Side-chain substitutions in a minibinder against a glutathione S-transferase

An exposed strand with flanking loops poses a mixed chemical problem: its hydrophobic side chains lie among charged groups and backbone atoms that need hydrogen-bond partners once water is displaced. Here such a surface belonged to a glutathione S-transferase from Candidatus Liptonbacteria, possibly one domain of the protein, and its partner was an 86-residue helical minibinder. All structures and binding outcomes below were computed rather than measured.

Target sequence: MQTKKQNQKIILHACTKADWQKAQKDQEYKVSSLDSEGFIHCSEADTIIGVANSHWKGRLDLVLLIIDSVKVKSEIKYELDPKGGKIYPHIYGPLNLDAVIKVKDFLPNSNGIFDKSSLSFLKTKTAV

Starting binder: SKRAERMIRKTLEKIYQRYKKFFDKKLASDDEEDREKAKEVMRKLLMNNLDVRKLEKMGYTEEEIEETVSSVVDEVAAIKRKEVQQ

The two are predicted to dock like this:
């Protein structure tokens, strides 16, 4: 069953540790963007750092949800942000927790800036 | 191969119309980097929004799908650029 092309597409979502703890209690993840925009904002490995530095510089209370998109029950749409020319996954509904395959601390460097070291847990052992 | 191509073309047309202002602007540009950006976005949106499971059930490998997507994107980008330069 190990074909790389069909089984897994990893998408990423940053939230506070408190929001993740609430989701575990509620047995689903919801965020205010569901009400205001209709979807949960997600990223991929190549876009999450830019998003983090735009919104969360210096934050020390974040976790990164590593999500297996195949397991997500709500519809996922990949949508273009025309201003930046970048494509982001959007989850149109609550996030079922069994789609979250890992949860890791998501930390900036000593200057409060997120960089590649913030994602070291996603790389091979040689990238640590 | 003709069936996969038709499905890809239909999906690309929907994508193009949804983001028409972005694509028209990039494809009309004299800067090759802008035109290549448009094609890159088309390929990525196609690969992420195609019903890959349906295409694989039809007997296509991911490599074959990627090759067809790239070919269709190149063709459609050239056609659309000509149209926007009128």
């Amino acid at each position: 069953m190990q074909t790389k092309k069909q089984n897994q597409k990893i998408i990423l979502h940053a939230c506070t540790k408190a929001d993740w703890q609430k989701a575990q209690k509620d047995q689903e993840y919801k965020v205010s963007s569901l009400d205001s925009e209709g979807f949960i904002h997600c990223s991929e490995a190549d876009t999450i750092i830019g998003v983090a530095n735009s919104h969360w510089k210096g934050r020390l209370d974040l976790v990164l949800l590593i999500i297996d998109s195949v397991k997500v029950k709500s519809e996922i749409k990949y949508e273009l942000d025309p201003k930046g020319g970048k494509i982001y996954p959007h989850i149109y509904g609550p996030l079922n927790l069994d789609a979250v395959i890992k949860v890791k601390d998501f930390l900036p460097n000593s200057n409060g800036i997120f960089d590649k070291s913030s994602l070291s847990f996603l790389k091979t052992k040689t990238a640590v | 191969s003709k069936r996969a191509e038709r499905m890809i073309r239909k999906t690309l047309e929907k994508i193009y119309q949804r983001y028409k202002k972005f694509f028209d602007k990039k494809l009309a540009s004299d800067d090759e980097e802008d035109r290549e950006k448009a094609k890159e976005v088309m390929r990525k949106l196609l690969m992420n929004n195609l019903d890959v499971r349906k295409l694989e059930k039809m007997g296509y490998t991911e490599e074959e799908i990627e090759e067809t997507v790239s070919s269709v994107v190149d063709e459609v980008a050239a056609i659309k650029r000509k149209e926007v330069q009128q």

Each round made substitutions in the incumbent, the best design up to that point, and was compared with it.

Round 1 made Lys44Tyr in the binder's third helix, where the lysine rested against target Ile87. The substitution appeared beneficial to predicted binding and was carried forward. The tyrosine packed on target Tyr78 and Ile87 and hydrogen-bonded to target Lys9 and Glu44. The binder shifted, bringing its Val41 against target Ile87 and its Leu45 against Tyr78, while its Glu62 drew away from target Lys5. The gain may have come from the ring, the repositioning, or the removal of a positive charge near target Lys9.

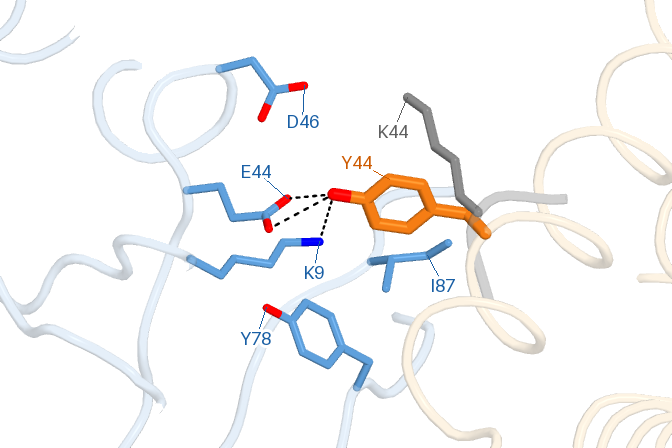
Lys44Tyr beside target Lys9, Glu44, Tyr78 and Ile87, with the old side chain gray, the new one orange and target residues blue. The close-ups each come from a single predicted structure, whose polar contacts are dashed; some don't hold up in repeat predictions, and the text doesn't count them.

Round 2 combined Phe22Trp in the second helix with Glu62Tyr in the fifth. The phenylalanine lay on target Leu80, Pro82 and Gly85, and the glutamate grazed target Lys4 and Gln6. With both in place, predicted binding was stronger, and this became the incumbent. Trp22 kept the packing and added a hydrogen bond to the Pro82 backbone, using a ring NH that phenylalanine lacks. Tyr62 settled against target Lys4. Either could have supplied the gain.

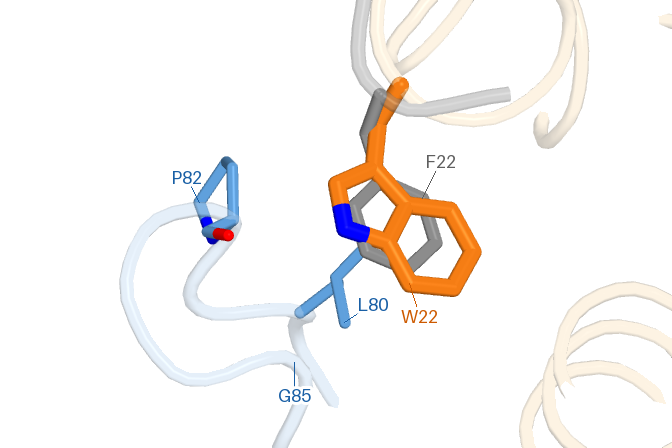
Phe22Trp with target Leu80, Pro82 and Gly85.

Round 3 paired Trp22Leu with Asn49Leu. The tryptophan covered target Leu80, Pro82 and Gly85, while the third-helix asparagine lay against target Tyr78 and hydrogen-bonded to its backbone. For this binder, the pair severely hindered predicted binding and was dropped. No reliable complex emerged. Leucine is smaller than tryptophan and has no hydrogen-bonding side chain, so either position could have suffered.

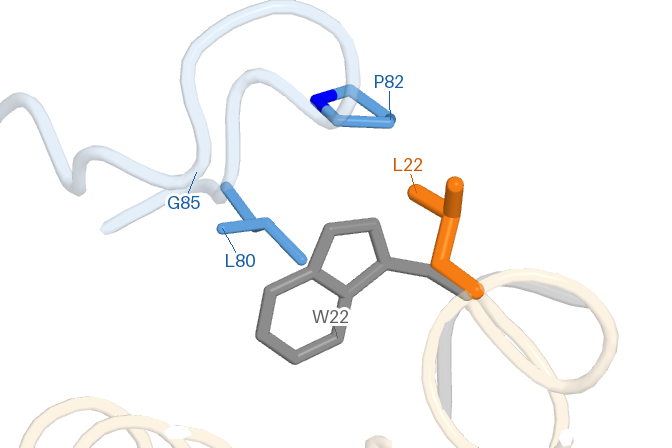
Trp22Leu laid onto the earlier design's pose, with target Leu80, Pro82 and Gly85.

Round 4 tried Trp22Tyr, at the same contact around target Pro82, with Asn48Leu. This third-helix asparagine hydrogen-bonded to target Lys9 and touched Tyr78. The pair appeared highly detrimental to modelled binding and was set aside. The binder's placement was too uncertain to read contacts. Since phenylalanine had served at position 22 earlier, suspicion fell more on the lost amide at 48, though neither change was isolated.

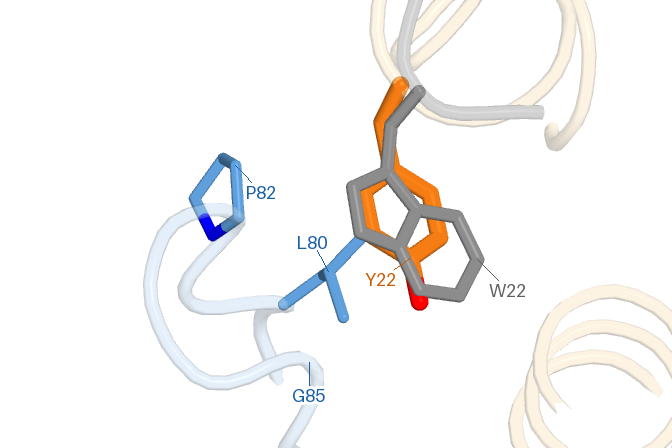
Trp22Tyr with target Leu80, Pro82 and Gly85.

Round 5 made Tyr19Asp and Val52Gln. The tyrosine, in the loop after the first helix, packed on target Leu80 and hydrogen-bonded to its backbone; the fourth-helix valine had no consistent partner. With these in place, binding was predicted to be stronger, and both were kept. Asp19 still touched Leu80, and binder Arg18 now made a hydrogen bond to that residue's backbone. Gln52 only brushed target Gln6, and binder Tyr44 packed less against target Glu44. The smaller residue at 19 may have made room for the arginine, but credit could not be divided between the substitutions.

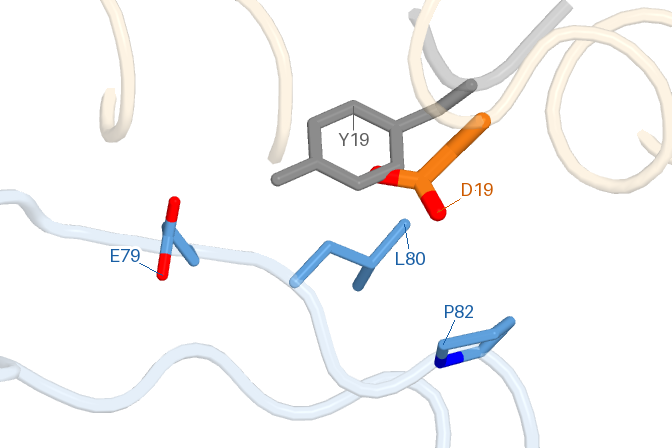
Tyr19Asp with target Glu79, Leu80 and Pro82.

Round 6 combined Arg18Leu with Gln52Asn. The first-helix arginine lay along target Glu79, formed a salt bridge with it and bonded to the Leu80 backbone; the glutamine skimmed target Gln6. Together they greatly hindered predicted binding and were discarded. No dependable pose was found. Leucine can supply neither the charge nor the hydrogen bond of arginine, making it the likelier cause.

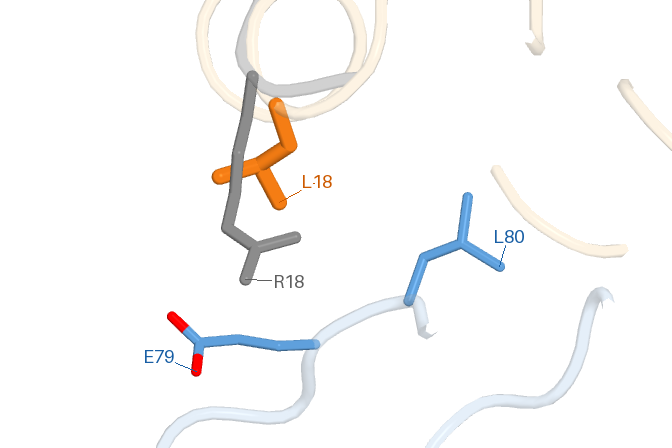
Arg18Leu laid onto the earlier design's pose, with target Glu79 and Leu80.

Round 7 made Arg18Lys and Asn48Gln, changing the partner of target Glu79 and Leu80 and the partner of target Lys9 and Tyr78. The pair appeared strongly detrimental to predicted binding, and the incumbent stayed. Lys18 kept the salt bridge but lost the packing and backbone bond. Gln48 touched Tyr78 without bonding to Lys9, and binder Val41 left target Leu80. Preserving charge and amide chemistry was apparently insufficient when side-chain geometry changed.

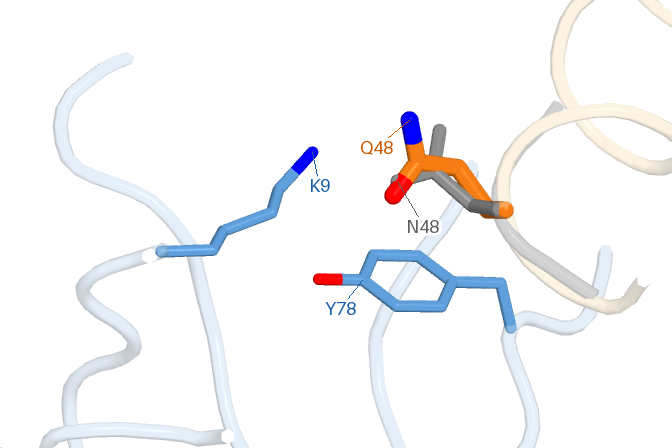
Asn48Gln with target Lys9 and Tyr78.

Round 8 paired Asn49Val with Gln52Tyr. The asparagine bonded to the backbone of target Tyr78, and the glutamine lay at the edge of target Gln6. With these in place, modelled binding was far weaker, and neither was kept. Tyr52 reached target Thr3, but Val49 made no lasting contact. Valine cannot hydrogen-bond through its side chain and is a modest helix former, so it plausibly cost more than the tyrosine could return.

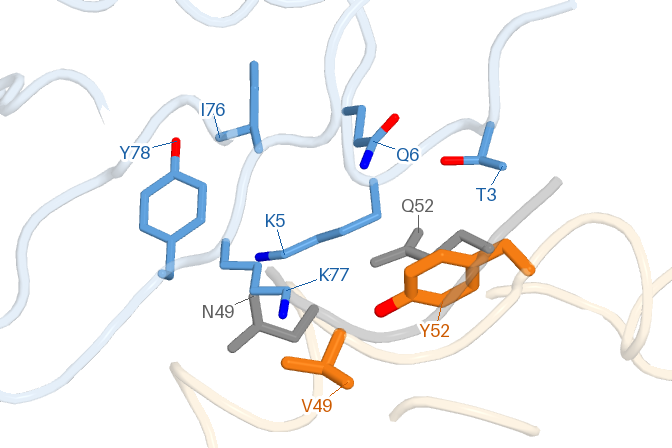
Gln52Tyr and Asn49Val with target Thr3, Gln6, Lys77 and Tyr78.

Round 9 tested Arg18Glu alone, replacing the side chain that engaged target Glu79 and the Leu80 backbone. It sharply hindered predicted binding and was rejected. Glu18 placed a negative charge close to Glu79, and binder Val41 lost target Leu80. Exchanging attraction for repulsion was the likely reason, compounded by the missing backbone bond that the leucine and lysine variants could also have suffered from.

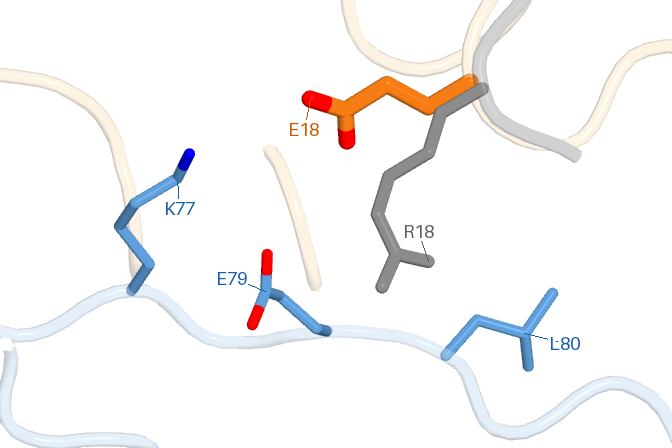
Arg18Glu with target Lys77, Glu79 and Leu80.

Round 10 combined Asp19Leu with Tyr62Asn. The aspartate rested on target Leu80, and the tyrosine by now only grazed target Lys5. The pair appeared very detrimental to computed binding and was dropped. No trustworthy arrangement was obtained, so contacts offered no explanation. Leucine might have disturbed the binder's loop, although tyrosine had been accommodated there and the change at 62 could not be excluded.

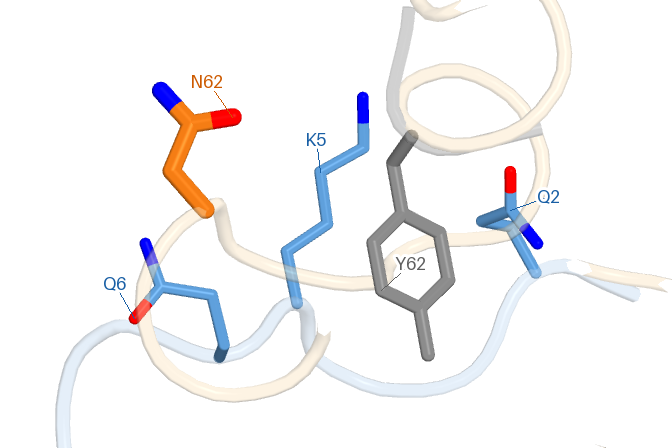
Tyr62Asn laid onto the earlier design's pose, with target Gln2, Lys5 and Gln6.

Round 11 made Leu45His in the third helix, where leucine packed against target Tyr78, Glu79 and Ile87. With histidine in place, predicted binding was much weaker, so leucine stayed. The complex could not be modelled with confidence. A flat, polar imidazole probably fitted poorly into a central space suited to a branched hydrocarbon.

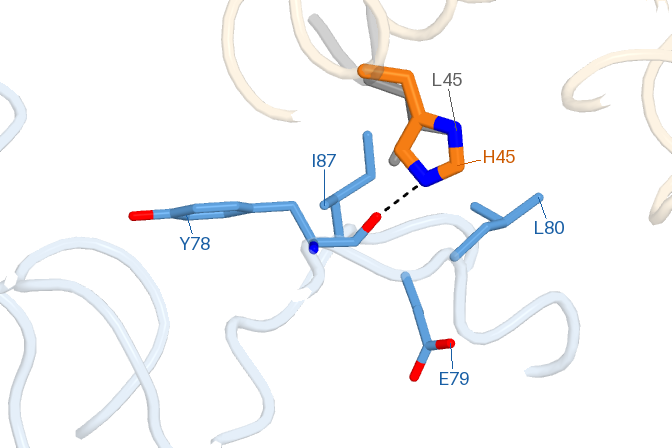
Leu45His with target Tyr78, Glu79, Leu80 and Ile87.

Round 12 tested Asn49His, at the residue that touched target Tyr78 and bonded to its backbone. It markedly hindered predicted binding and was not retained. Histidine preserved both interactions, and binder Tyr62 gained contact with target Gln6. However, binder Arg18 and Val41 lost their respective bond and packing with target Leu80, and binder Leu45 left target Glu79. The larger ring seemed to satisfy the local backbone at the expense of the fit farther along the strand.

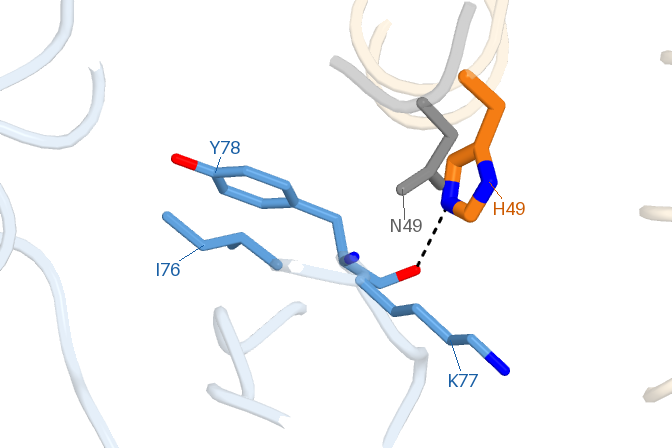
Asn49His with target Ile76, Lys77 and Tyr78.

Round 13 paired Lys37Ser in the third helix with Arg53Tyr in the fourth. The old residues made only glancing contact with target Gly85 and Val70, respectively. The pair appeared detrimental to predicted binding, and the incumbent stood. Neither new residue found a regular partner, the binder shifted, and its Val41 came off target Leu80. These peripheral residues may have helped position the binder, though their slight contacts did not show how.

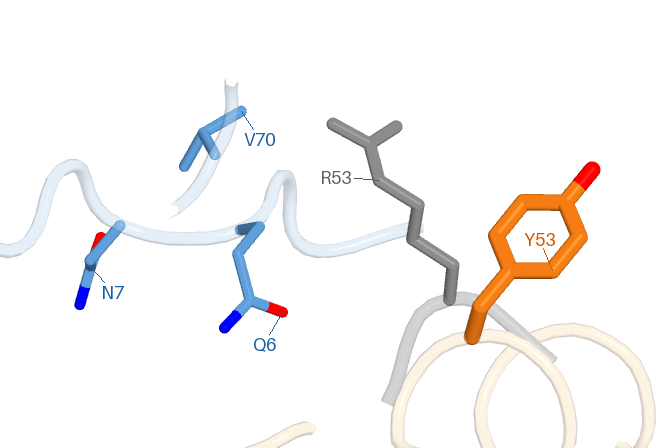
Arg53Tyr with target Gln6, Asn7 and Val70.

Round 14 combined Tyr44Asp with Glu66Lys. The tyrosine packed on target Tyr78 and Ile87 and bonded to target Glu44; the fifth-helix glutamate had no stable target contact. With both in place, predicted binding was about the same, and the incumbent was retained. Asp44 scarcely reached Ile87 and Lys66 found no partner, but binder Lys37 gained a hydrogen bond to the target Gly85 backbone. That bond may have compensated. The ring was dispensable in this combination, suggesting that round 1 owed something to removing the lysine.

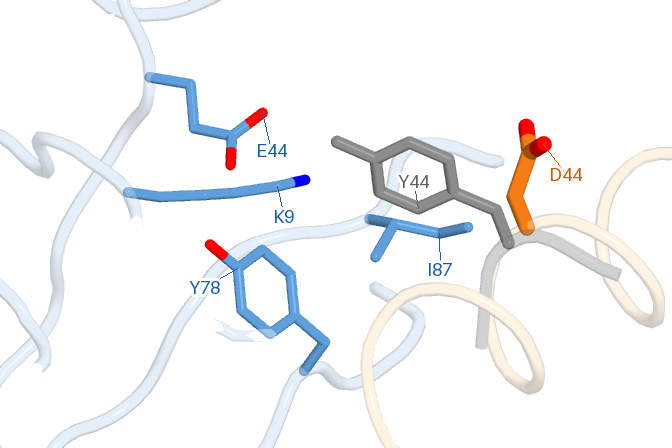
Tyr44Asp with target Lys9, Glu44, Tyr78 and Ile87.

Round 15 made Asn49Trp and Glu66Gln, replacing the amide bonded to target Tyr78 and the glutamate that stood clear of the target. The pair greatly hindered modelled binding and was discarded. Trp49 kept the backbone hydrogen bond but lost the packing on Tyr78, while Gln66 remained unengaged. As with histidine, a donor on a bulkier frame seemed inadequate, although tryptophan was not tested alone.

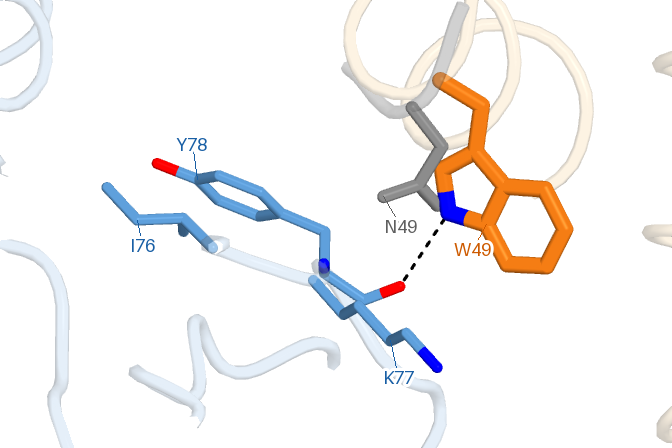
Asn49Trp with target Ile76, Lys77 and Tyr78.

Round 16 tested Val41Glu in the third helix, where valine contacted target Leu80 and Ile87. It appeared severely detrimental to predicted binding and was rejected. Glutamate kept Ile87 but lost Leu80. A carboxylate beside these hydrocarbon side chains probably gave up hydration without gaining a charged partner.

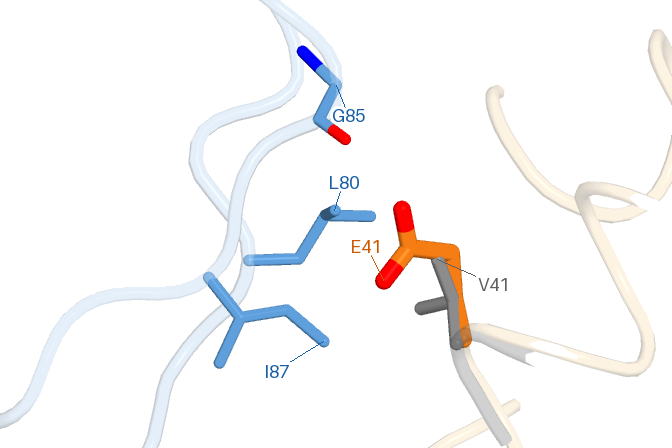
Val41Glu with target Leu80, Gly85 and Ile87.

Round 17 made Asn48Phe, replacing the residue that bonded to target Lys9 and lay against Tyr78. With phenylalanine in place, binding was predicted to be far weaker, and asparagine stayed. The ring packed on Tyr78 and Ile87 but could not hydrogen-bond to Lys9. The binder shifted and its Tyr44 lost target Tyr78. Together with the leucine and glutamine variants, this suggested a need for a short polar side chain.

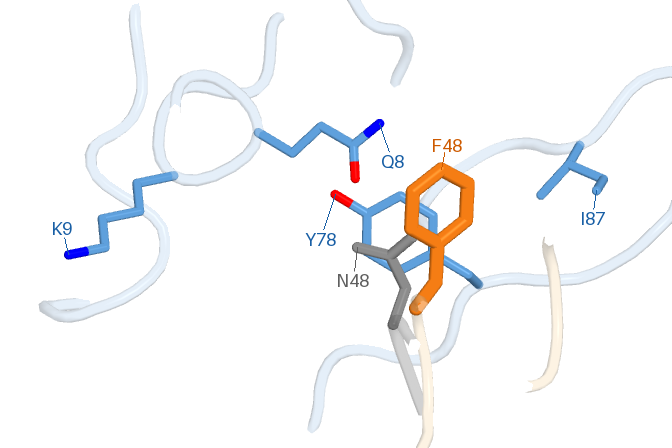
Asn48Phe with target Gln8, Lys9, Tyr78 and Ile87.

The best design was the one from round 5, carrying Tyr19Asp, Phe22Trp, Lys44Tyr, Val52Gln and Glu62Tyr. Its interface was modelled confidently, and its predicted binding was far better than that of the starting binder.

Final binder: SKRAERMIRKTLEKIYQRDKKWFDKKLASDDEEDREKAKEVMRYLLMNNLDQRKLEKMGYTYEEIEETVSSVVDEVAAIKRKEVQQ

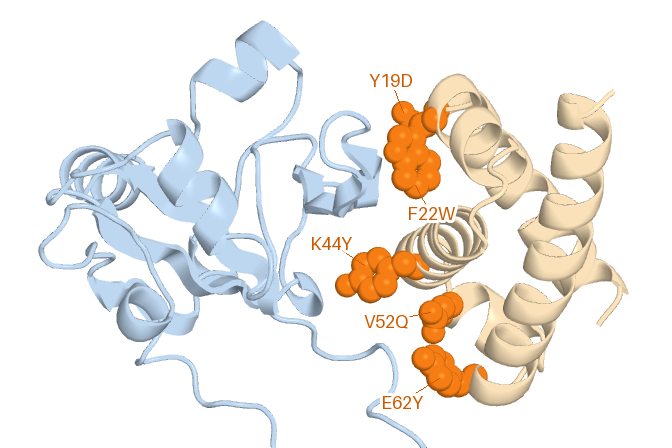
The whole final complex, with the target pale blue, the binder pale orange and side chains that differ from the start as orange spheres.

The predictions favored a binder that covered target Tyr78, Leu80 and Ile87 with nonpolar side chains and placed hydrogen bonds precisely around them. Binder Val41 and Leu45 formed the hydrophobic centre, with Trp22 over target Leu80 and Pro82. Binder Arg18 paired with target Glu79 and reached the Leu80 backbone, with Asp19 alongside. Small amides suited binder positions 48 and 49, facing target Lys9 and the Tyr78 backbone. Position 44 was more permissive, with tyrosine preferred to lysine, and the separate value of Gln52 and Tyr62 remained unresolved. The predictions disfavored a negative charge facing target Glu79, polar replacements in the hydrophobic centre, and larger or nonpolar replacements for either asparagine, even when these preserved or added a local contact.